# Minibinder design against a Terrabacteria cytidine deaminase

The surface covered by this binder consisted largely of loops of the target, a cytidine deaminase from the Terrabacteria group. They presented aromatic side chains and exposed backbone, beside the first residues of two short helical stretches and a segment near the C terminus. The starting design was an 87-residue helical minibinder. All structures and binding effects described here came from prediction, and none was measured.

Target sequence: MTVTKAISDEQIKYMIDLAEQGKDNAYVPYSKYPVGASIMTGDGEYFNGCNVENASFGLTNCAERTAIFKAVSESKKTNIKLLAVIADSENFASPCGACRQVIMEFGQDAQIILANKSKEYRIVSSEDLLPGAFTKNELE

Starting binder sequence: NKVLDYVAYNITEIARVVFAGDEEFVKKVEKKVKDVMDDDDLSDKEKAKKLLKLLEILYDIVEKYFPGHHAMYFIKVLIDMVKKLLQ

Here is the predicted structure of the unmutated complex.
């Protein structure tokens, strides 16, 4: 039996605010562009995170991954139902390819809240975020 | 040149992280960087000009597919580093 719950406006706002709190801790000496994220586990626990940059970009940890890895490493929570991401941008924050892979590992059926600096948001499913052929013909 | 090596390395790392799952695109970026850096006939300034063009293209692609991602601003830092080599 499958139950799909609608996310209330109150829960969306809580998730965005929690992500913004995480953003305040960002380590961004290179980009100077802080990003925050929050997650809710399947049993209703919340974690947040921020981007932690490295001079070697491959070692940078995005806010989404920071939040997810915190949940796993601190509490053995491996089931993610909600994720929010916010940055200081007019664009709705969008997870990168690496973050999308990690989100799919832990939250195949998760709902993803993409917020902008004004806290406007869009909701997509984790499956909707998977990379496709959208880069076809780039660098031709 | 240490700056060119750092920039080239991070172009490939940005592609690998931001476009994870798009193996064909990542391989194209890696090849373009390798072709520039392995060309012993190019001076450091010629390599810098080629990497600058690649960085500008990568910035536009990241902006198109991942607007608001912090990698765009990291790319801007790399662009500034390369521009200083060309002054």
């Amino acid at each position: 039996m499958t139950v799909t719950k609608a996310i209330s406006d109150e829960q969306i706002k809580y998730m965005i605010d929690l992500a913004e709190q995480g953003k305040d801790n960002a380590y961004v000496p290179y980009s100077k562009y802080p990003v925050g994220a929050s997650i809710m586990t399947g049993d209703g626990e919340y974690f947040n995170g921020c981007n932690v940059e490295n001079a070697s970009f491959g070692l940078t940890n995005c806010a989404e991954r920071t939040a997810i890895f915190k949940a796993v490493s601190e509490s053995k929570k491996t089931n993610i139902k909600l994720l929010a991401v916010i940055a200081d941008s007019e664009n709705f924050a969008s997870p990168c390819g690496a973050c999308r892979q990690v989100i799919m590992e832990f939250g195949q059926d998760a709902q993803i809240i993409l917020a902008n600096k004004s806290k406007e948001y869009r909701i997509v499913s984790s499956e909707d975020l998977l990379p496709g052929a959208f880069t076809k013909n780039e660098l031709e | 040149n240490k700056v060119l090596d750092y920039v080239a390395y991070n172009i490939t790392e940005i592609a690998r992280v931001v476009f994870a799952g798009d193996e064909e695109f990542v391989k194209k970026v890696e090849k373009k960087v390798k072709d520039v850096m392995d060309d012993d006939d190019l001076s450091d300034k010629e390599k810098a000009k080629k990497l600058l063009k690649l960085l500008e293209i990568l910035y536009d692609i990241v902006e198109k597919y991942f607007p608001g991602h912090h990698a765009m601003y990291f790319i801007k830092v790399l662009i500034d580093m390369v521009k200083k080599l060309l002054q």

Binder helix 1 ran along target A55–G58 and reached target C96–A98. Helix 4 and the loop before it faced target Y30, Y33 and F57, while helices 2 and 3 met the C-terminal segment. Each variant was made from the current lead, the best design up to that point, and compared with it. All swaps refer to binder positions.

## The aromatic patch and the flanks of the site

The F74M swap replaced a helix 4 ring that lay against target Y30 and F57. Predicted binding was essentially unchanged, and the starting design remained the lead. Methionine kept the contact with target F57 and reached E53 in place of Y30, suggesting that a long, flexible nonpolar side chain could stand in for the ring.

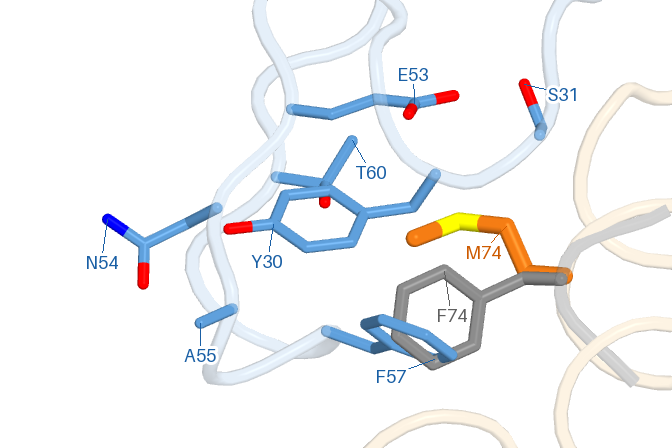
F74M is shown near target Y30, E53 and F57, with the old side chain in gray, the new one in orange and target residues in blue. Throughout, dashed lines are the polar contacts of just the one model drawn; the description keeps to bonds found in a majority of the models.

In Y9E + Y65F, the first swap removed a helix 1 tyrosine resting on target S56. The second removed the hydroxyl from a helix 3 tyrosine that touched target F134, T135 and E138 and hydrogen-bonded to E138 and the F134 backbone. Computed binding stayed about level, and the pair was dropped. Binder E9 had no stable partner, while F65 still touched target F134 and T135. The lost bonds may have been worth little, since exposed polar groups can bond to water instead.

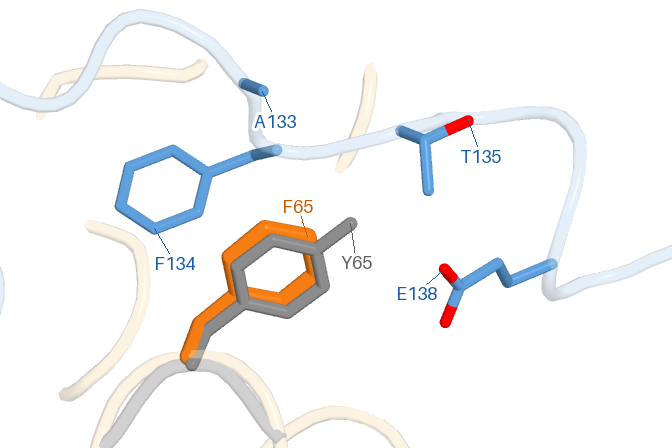
Y65F is shown with target A133, F134, T135 and E138.

Y9H + A20L changed the same tyrosine beside target S56, along with an alanine in the loop after helix 1 that touched target G97 and A98. Predicted binding was improved, and this variant became the current lead. Binder H9 formed a hydrogen bond to target S56, and L20 extended the alanine's contacts to Q101. Binder E13 also gained a bond to the target G58 backbone. A polar partner for the serine and a larger nonpolar surface in the loop were both plausible causes, but their shares could not be separated.

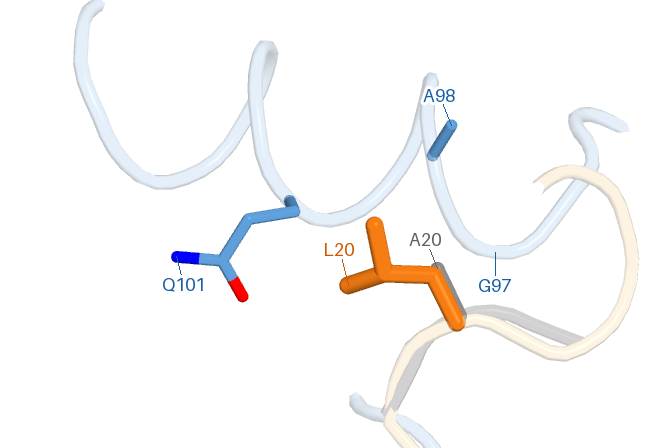
A20L is shown with target G97, A98 and Q101.

Further along that loop, D22Q replaced an aspartate that touched target A133 and hydrogen-bonded to T135. Predicted binding hardly moved, and the swap was not kept. Glutamine made no lasting contact with the target, so the aspartate's bond probably contributed little.

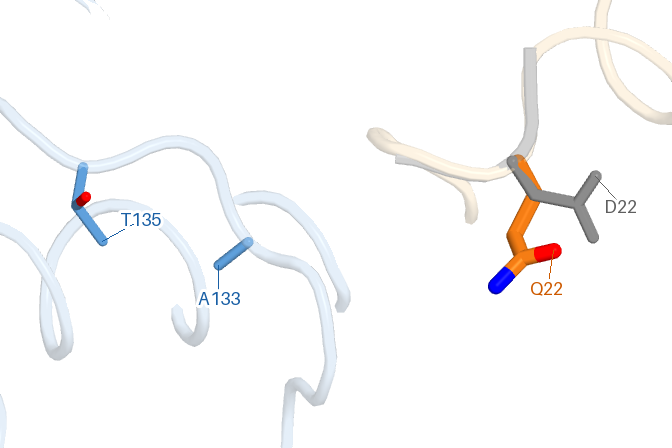
D22Q is shown with target A133 and T135.

## Helix 1 and the surfaces around it

Binder E13, in helix 1, lay against target F57 and G58 and hydrogen-bonded to S56 and the G58 backbone. With E13L, computed binding went down sharply, and the glutamate stayed. Leucine touched only target G58 and could form neither bond. Binder N10 also lost its bond to the target A55 backbone. The glutamate probably satisfied polar groups at the start of the target helix and helped hold its own neighbors in position.

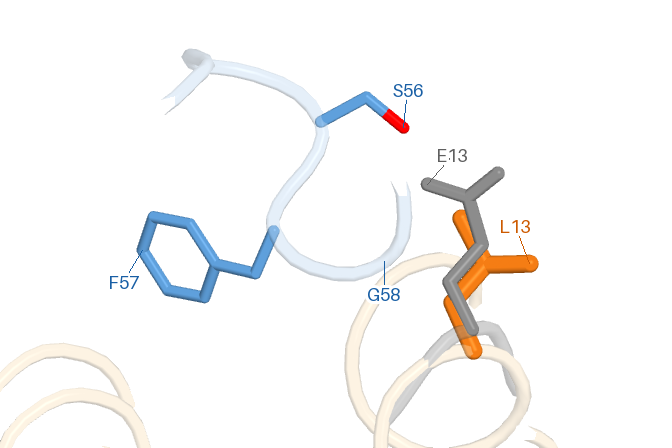
E13L is shown with target S56, F57 and G58.

F19Y + F74K altered two phenylalanines, one at the end of helix 1 touching target T135 and the other against target Y30 and F57. The variant was predicted to bind far more weakly and was discarded. Its placement on the target was too uncertain for contacts to be read. Putting a charge against the aromatic patch could have been costly, but an effect of the new hydroxyl at position 19 could not be excluded.

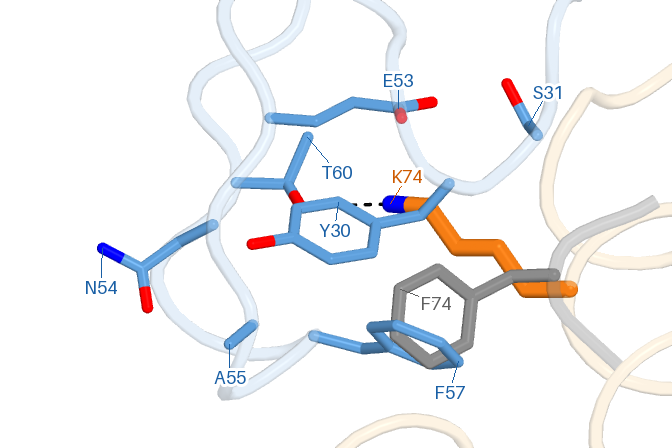
F74K is shown with target Y30, E53, F57 and nearby residues.

I61L moved the side-chain branch of a helix 3 residue that contacted target E138 and L139. Predicted binding was about the same, so the lead kept isoleucine. Leucine touched only target E138, which suggested that a precise fit against L139 mattered little here.

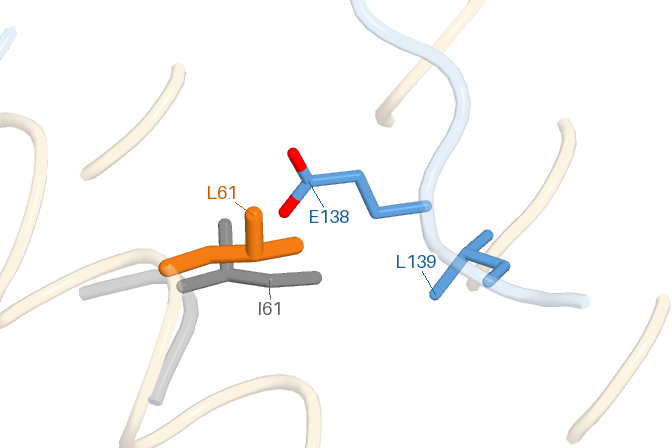
I61L is shown with target E138 and L139.

Y6W + V29G enlarged a helix 1 tyrosine that rested on target A55 and bonded to its backbone, and removed a helix 2 valine touching target L139. Predicted binding was reduced, and neither swap was retained. Binder W6 kept the hydrogen bond but not the close packing, G29 lost touch with the target, and E13 lost its bond to the target G58 backbone. The larger ring may have fitted poorly, or glycine may have loosened helix 2, as it often does in helices.

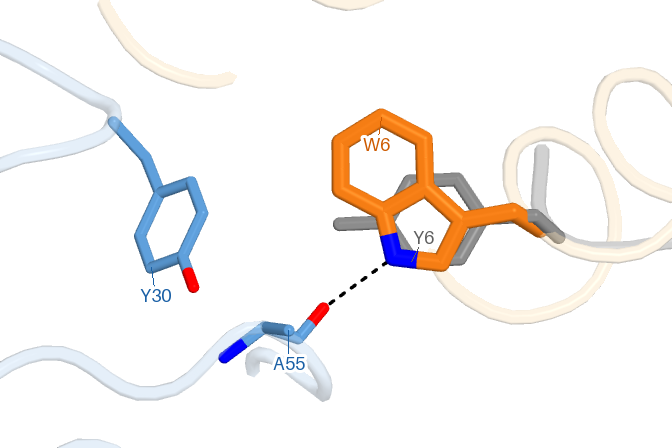
Y6W is shown with target Y30 and A55.

Also in helix 2, K28I replaced a lysine hydrogen-bonded to the backbone of target K136. Computed binding showed no real change, and the lead stood. Isoleucine found no consistent contact, so this bond to the C-terminal segment appeared dispensable.

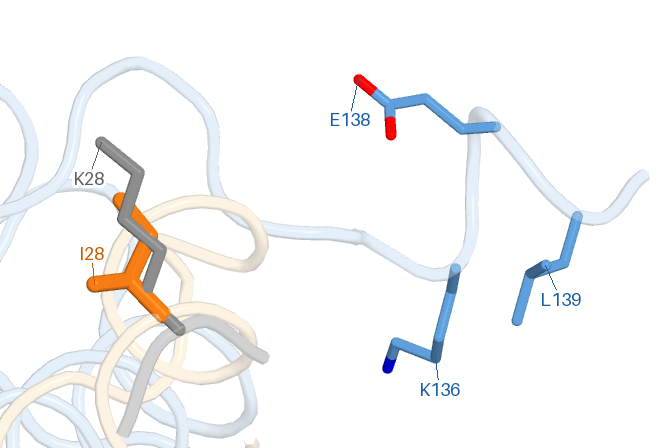
K28I is shown with target K136, E138 and L139.

H9F put a nonpolar ring in place of the histidine that hydrogen-bonded to target S56. Predicted binding was weaker, and histidine was retained. Phenylalanine lay against the serine but could not bond to it. Because this swap was made alone, it supported histidine as a useful residue here, probably as a compact polar partner. Polarity alone seemed insufficient, since the earlier glutamate had not engaged target S56.

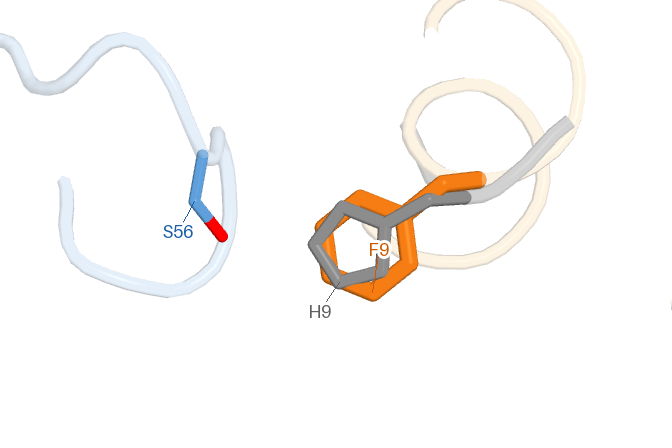
H9F is shown with target S56.

## The loop before helix 4 and the center of the site

P67E + F74V changed a loop proline touching target N91 and shrank the ring against target Y30 and F57. Computed binding went down, and the pair was set aside. Binder E67 still touched target N91 and made a backbone bond to S94, while V74 reached only F57. Valine may have covered too little of the patch, where the longer methionine had been tolerated. Losing the proline's rigidity could also have contributed.

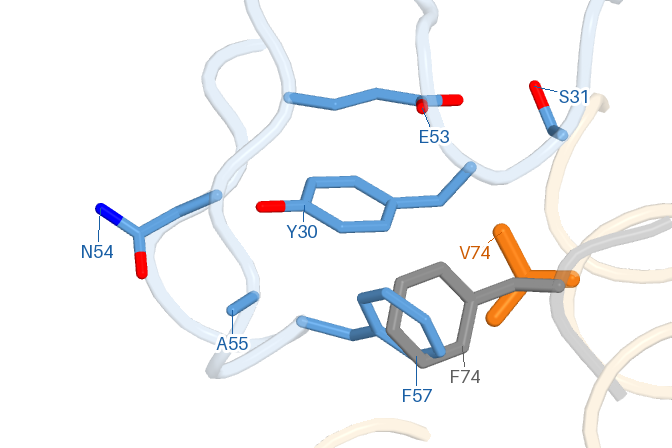
F74V is shown with target Y30, E53, F57 and nearby residues.

H9Y + F66L restored the original tyrosine in place of the histidine bonded to target S56, and replaced a loop phenylalanine lying against target P95, C96 and R100. This variant was predicted to bind more weakly, leaving the lead as it was. Binder Y9 both touched and hydrogen-bonded to target S56. Binder L66 contacted target S94 and C96 but not P95 or R100, and H70 lost a bond to target E53. A flat ring may have suited the proline and arginine better, although the reversal at position 9 could also explain the loss.

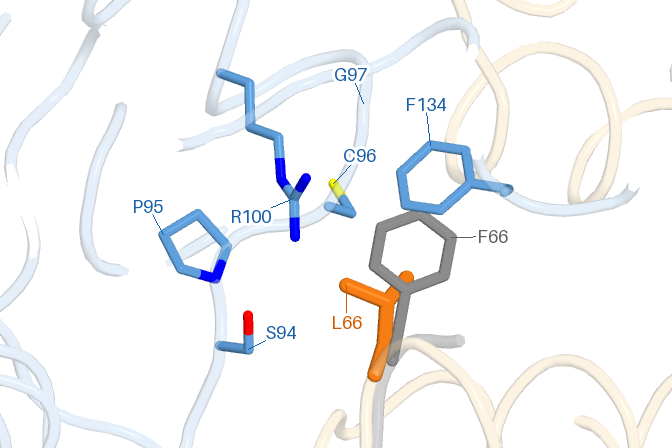
F66L is shown with target S94, P95, C96, R100 and nearby residues.

Near the end of helix 1, V18F enlarged a valine that contacted target F57 and C96 and made a backbone bond to G97. Predicted binding was greatly reduced, and the swap was rejected. Phenylalanine kept all of these contacts, but binder L20 lost touch with target G97 and A98. The ring was probably too large for the space and displaced the neighboring loop.

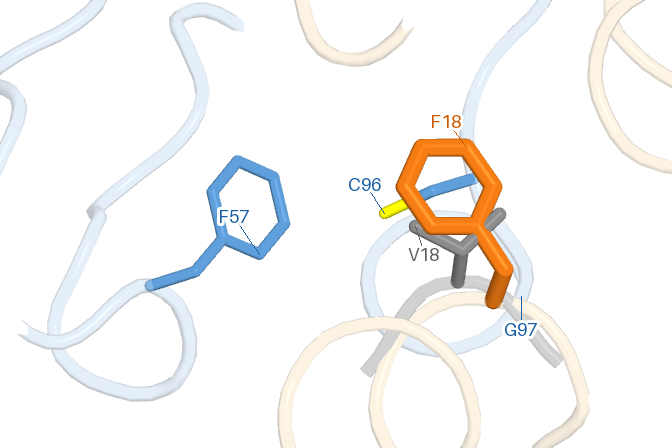
V18F is shown with target F57, C96 and G97.

## The C-terminal segment, the A55 loop and Y30

F25L shortened a helix 2 side chain that touched target T135 and L139. Predicted binding was practically unchanged, and the swap was not carried forward. Leucine no longer held a contact with the target, another sign that this part of the interface contributed little.

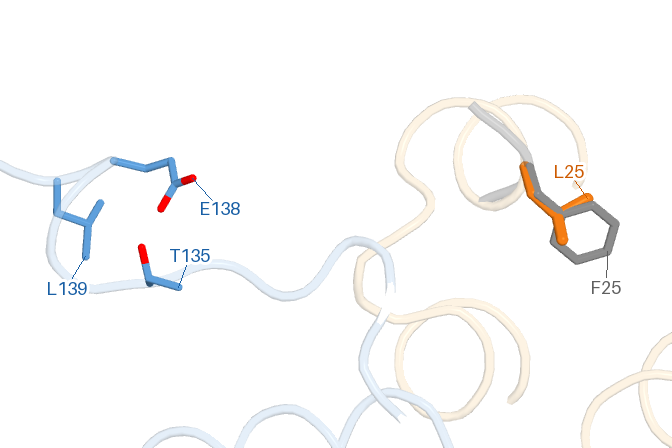
F25L is shown with target T135, E138 and L139.

Binder N10, in helix 1, hydrogen-bonded to the backbone of target A55 and F57. Computed binding went down with N10S, so asparagine stayed. Serine made no persistent contact, and the bond between binder H9 and target S56 disappeared too. Serine was probably too short to replace an amide that can both donate and accept hydrogen bonds.

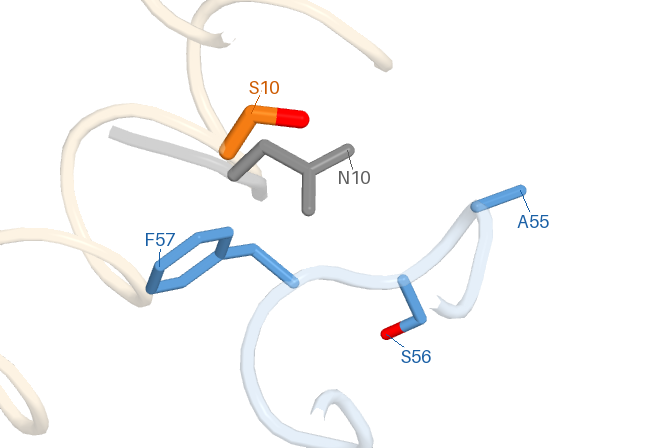
N10S is shown with target A55, S56 and F57.

E13W placed a large aromatic group where glutamate had bonded to target S56 and G58 and touched F57. Predicted binding was weaker, and the lead was kept. Tryptophan only grazed target G58. As with leucine, binder N10 lost its bond to target A55 and binder V17 lost contact with target F57. Both results suggested that nonpolar bulk could not replace the glutamate's hydrogen bonds.

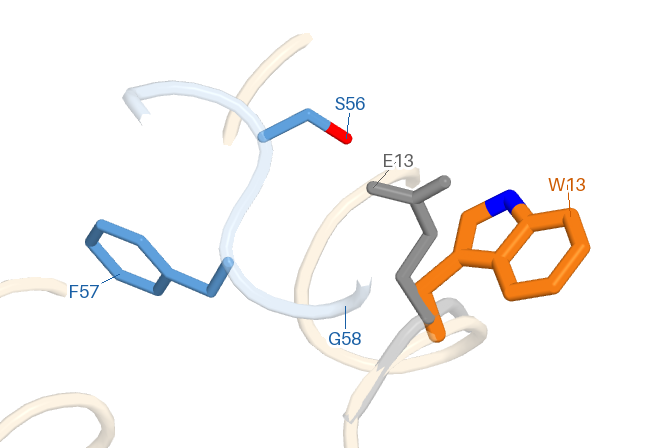
E13W is shown with target S56, F57 and G58.

V77F enlarged a helix 4 valine that only just reached target Y30. The variant was predicted to bind more tightly and became the current lead. Phenylalanine settled against the target tyrosine, and the added ring-to-ring contact was the likely source of the gain. It came despite the loss of hydrogen bonds from binder K28 and Y65 to the C-terminal segment.

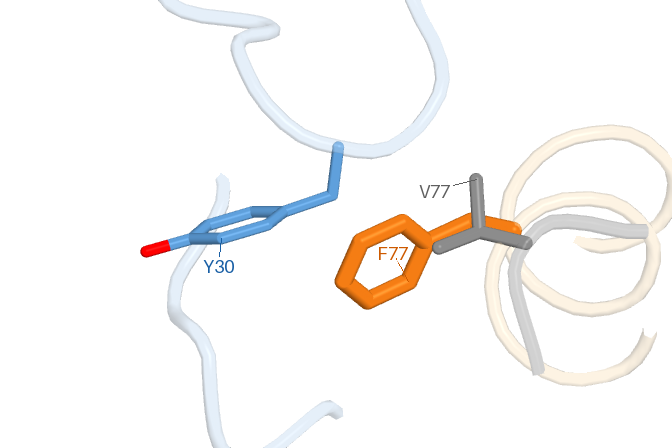
V77F is shown with target Y30.

## The resulting design

The best design overall carried Y9H + A20L + V77F. Its predicted binding was much stronger than that of the starting design, and its interface was modelled with confidence.

Final binder sequence: NKVLDYVAHNITEIARVVFLGDEEFVKKVEKKVKDVMDDDDLSDKEKAKKLLKLLEILYDIVEKYFPGHHAMYFIKFLIDMVKKLLQ

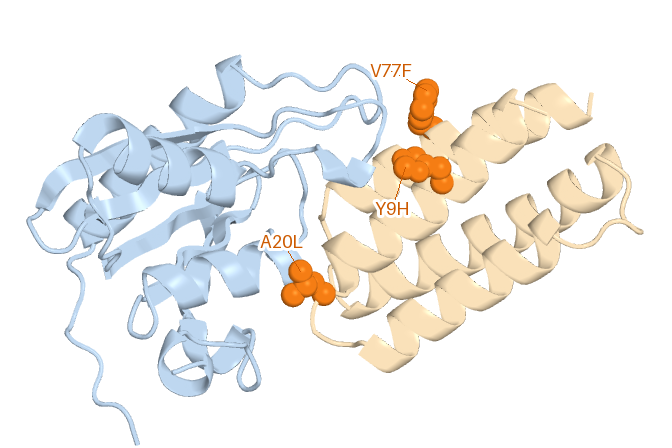
The whole final complex is shown with the target in pale blue, the binder in pale orange and the side chains that differ from the start as orange spheres.

## What the target wants from a binder

The predictions favored polar side chains along target A55–G58: histidine at binder position 9, asparagine at 10 and glutamate at 13. Nonpolar replacements at 9 and 13, or a shorter side chain at 10, reduced predicted binding.

Target F57 formed the center of the site, surrounded by binder I14, V17, V18, H70, A71 and F74. The predictions favored a compact valine at 18 over a bulky ring, a phenylalanine at 77 to reach target Y30, and phenylalanine or methionine at 74. Leucine at 20, facing target G97, A98 and Q101, was favored only as part of a pair. More tentatively, because the evidence also came from paired swaps, the predictions favored keeping binder Y6, F66 and P67 and avoiding a charged or short side chain at 74 or a glycine at 29.

Single swaps at binder positions 22, 25, 28 and 61, facing the target's C-terminal segment, left predicted binding about the same. The modelled interface depended more on hydrogen bonds around target A55–G58 and well-fitted nonpolar contacts around target Y30, F57 and C96.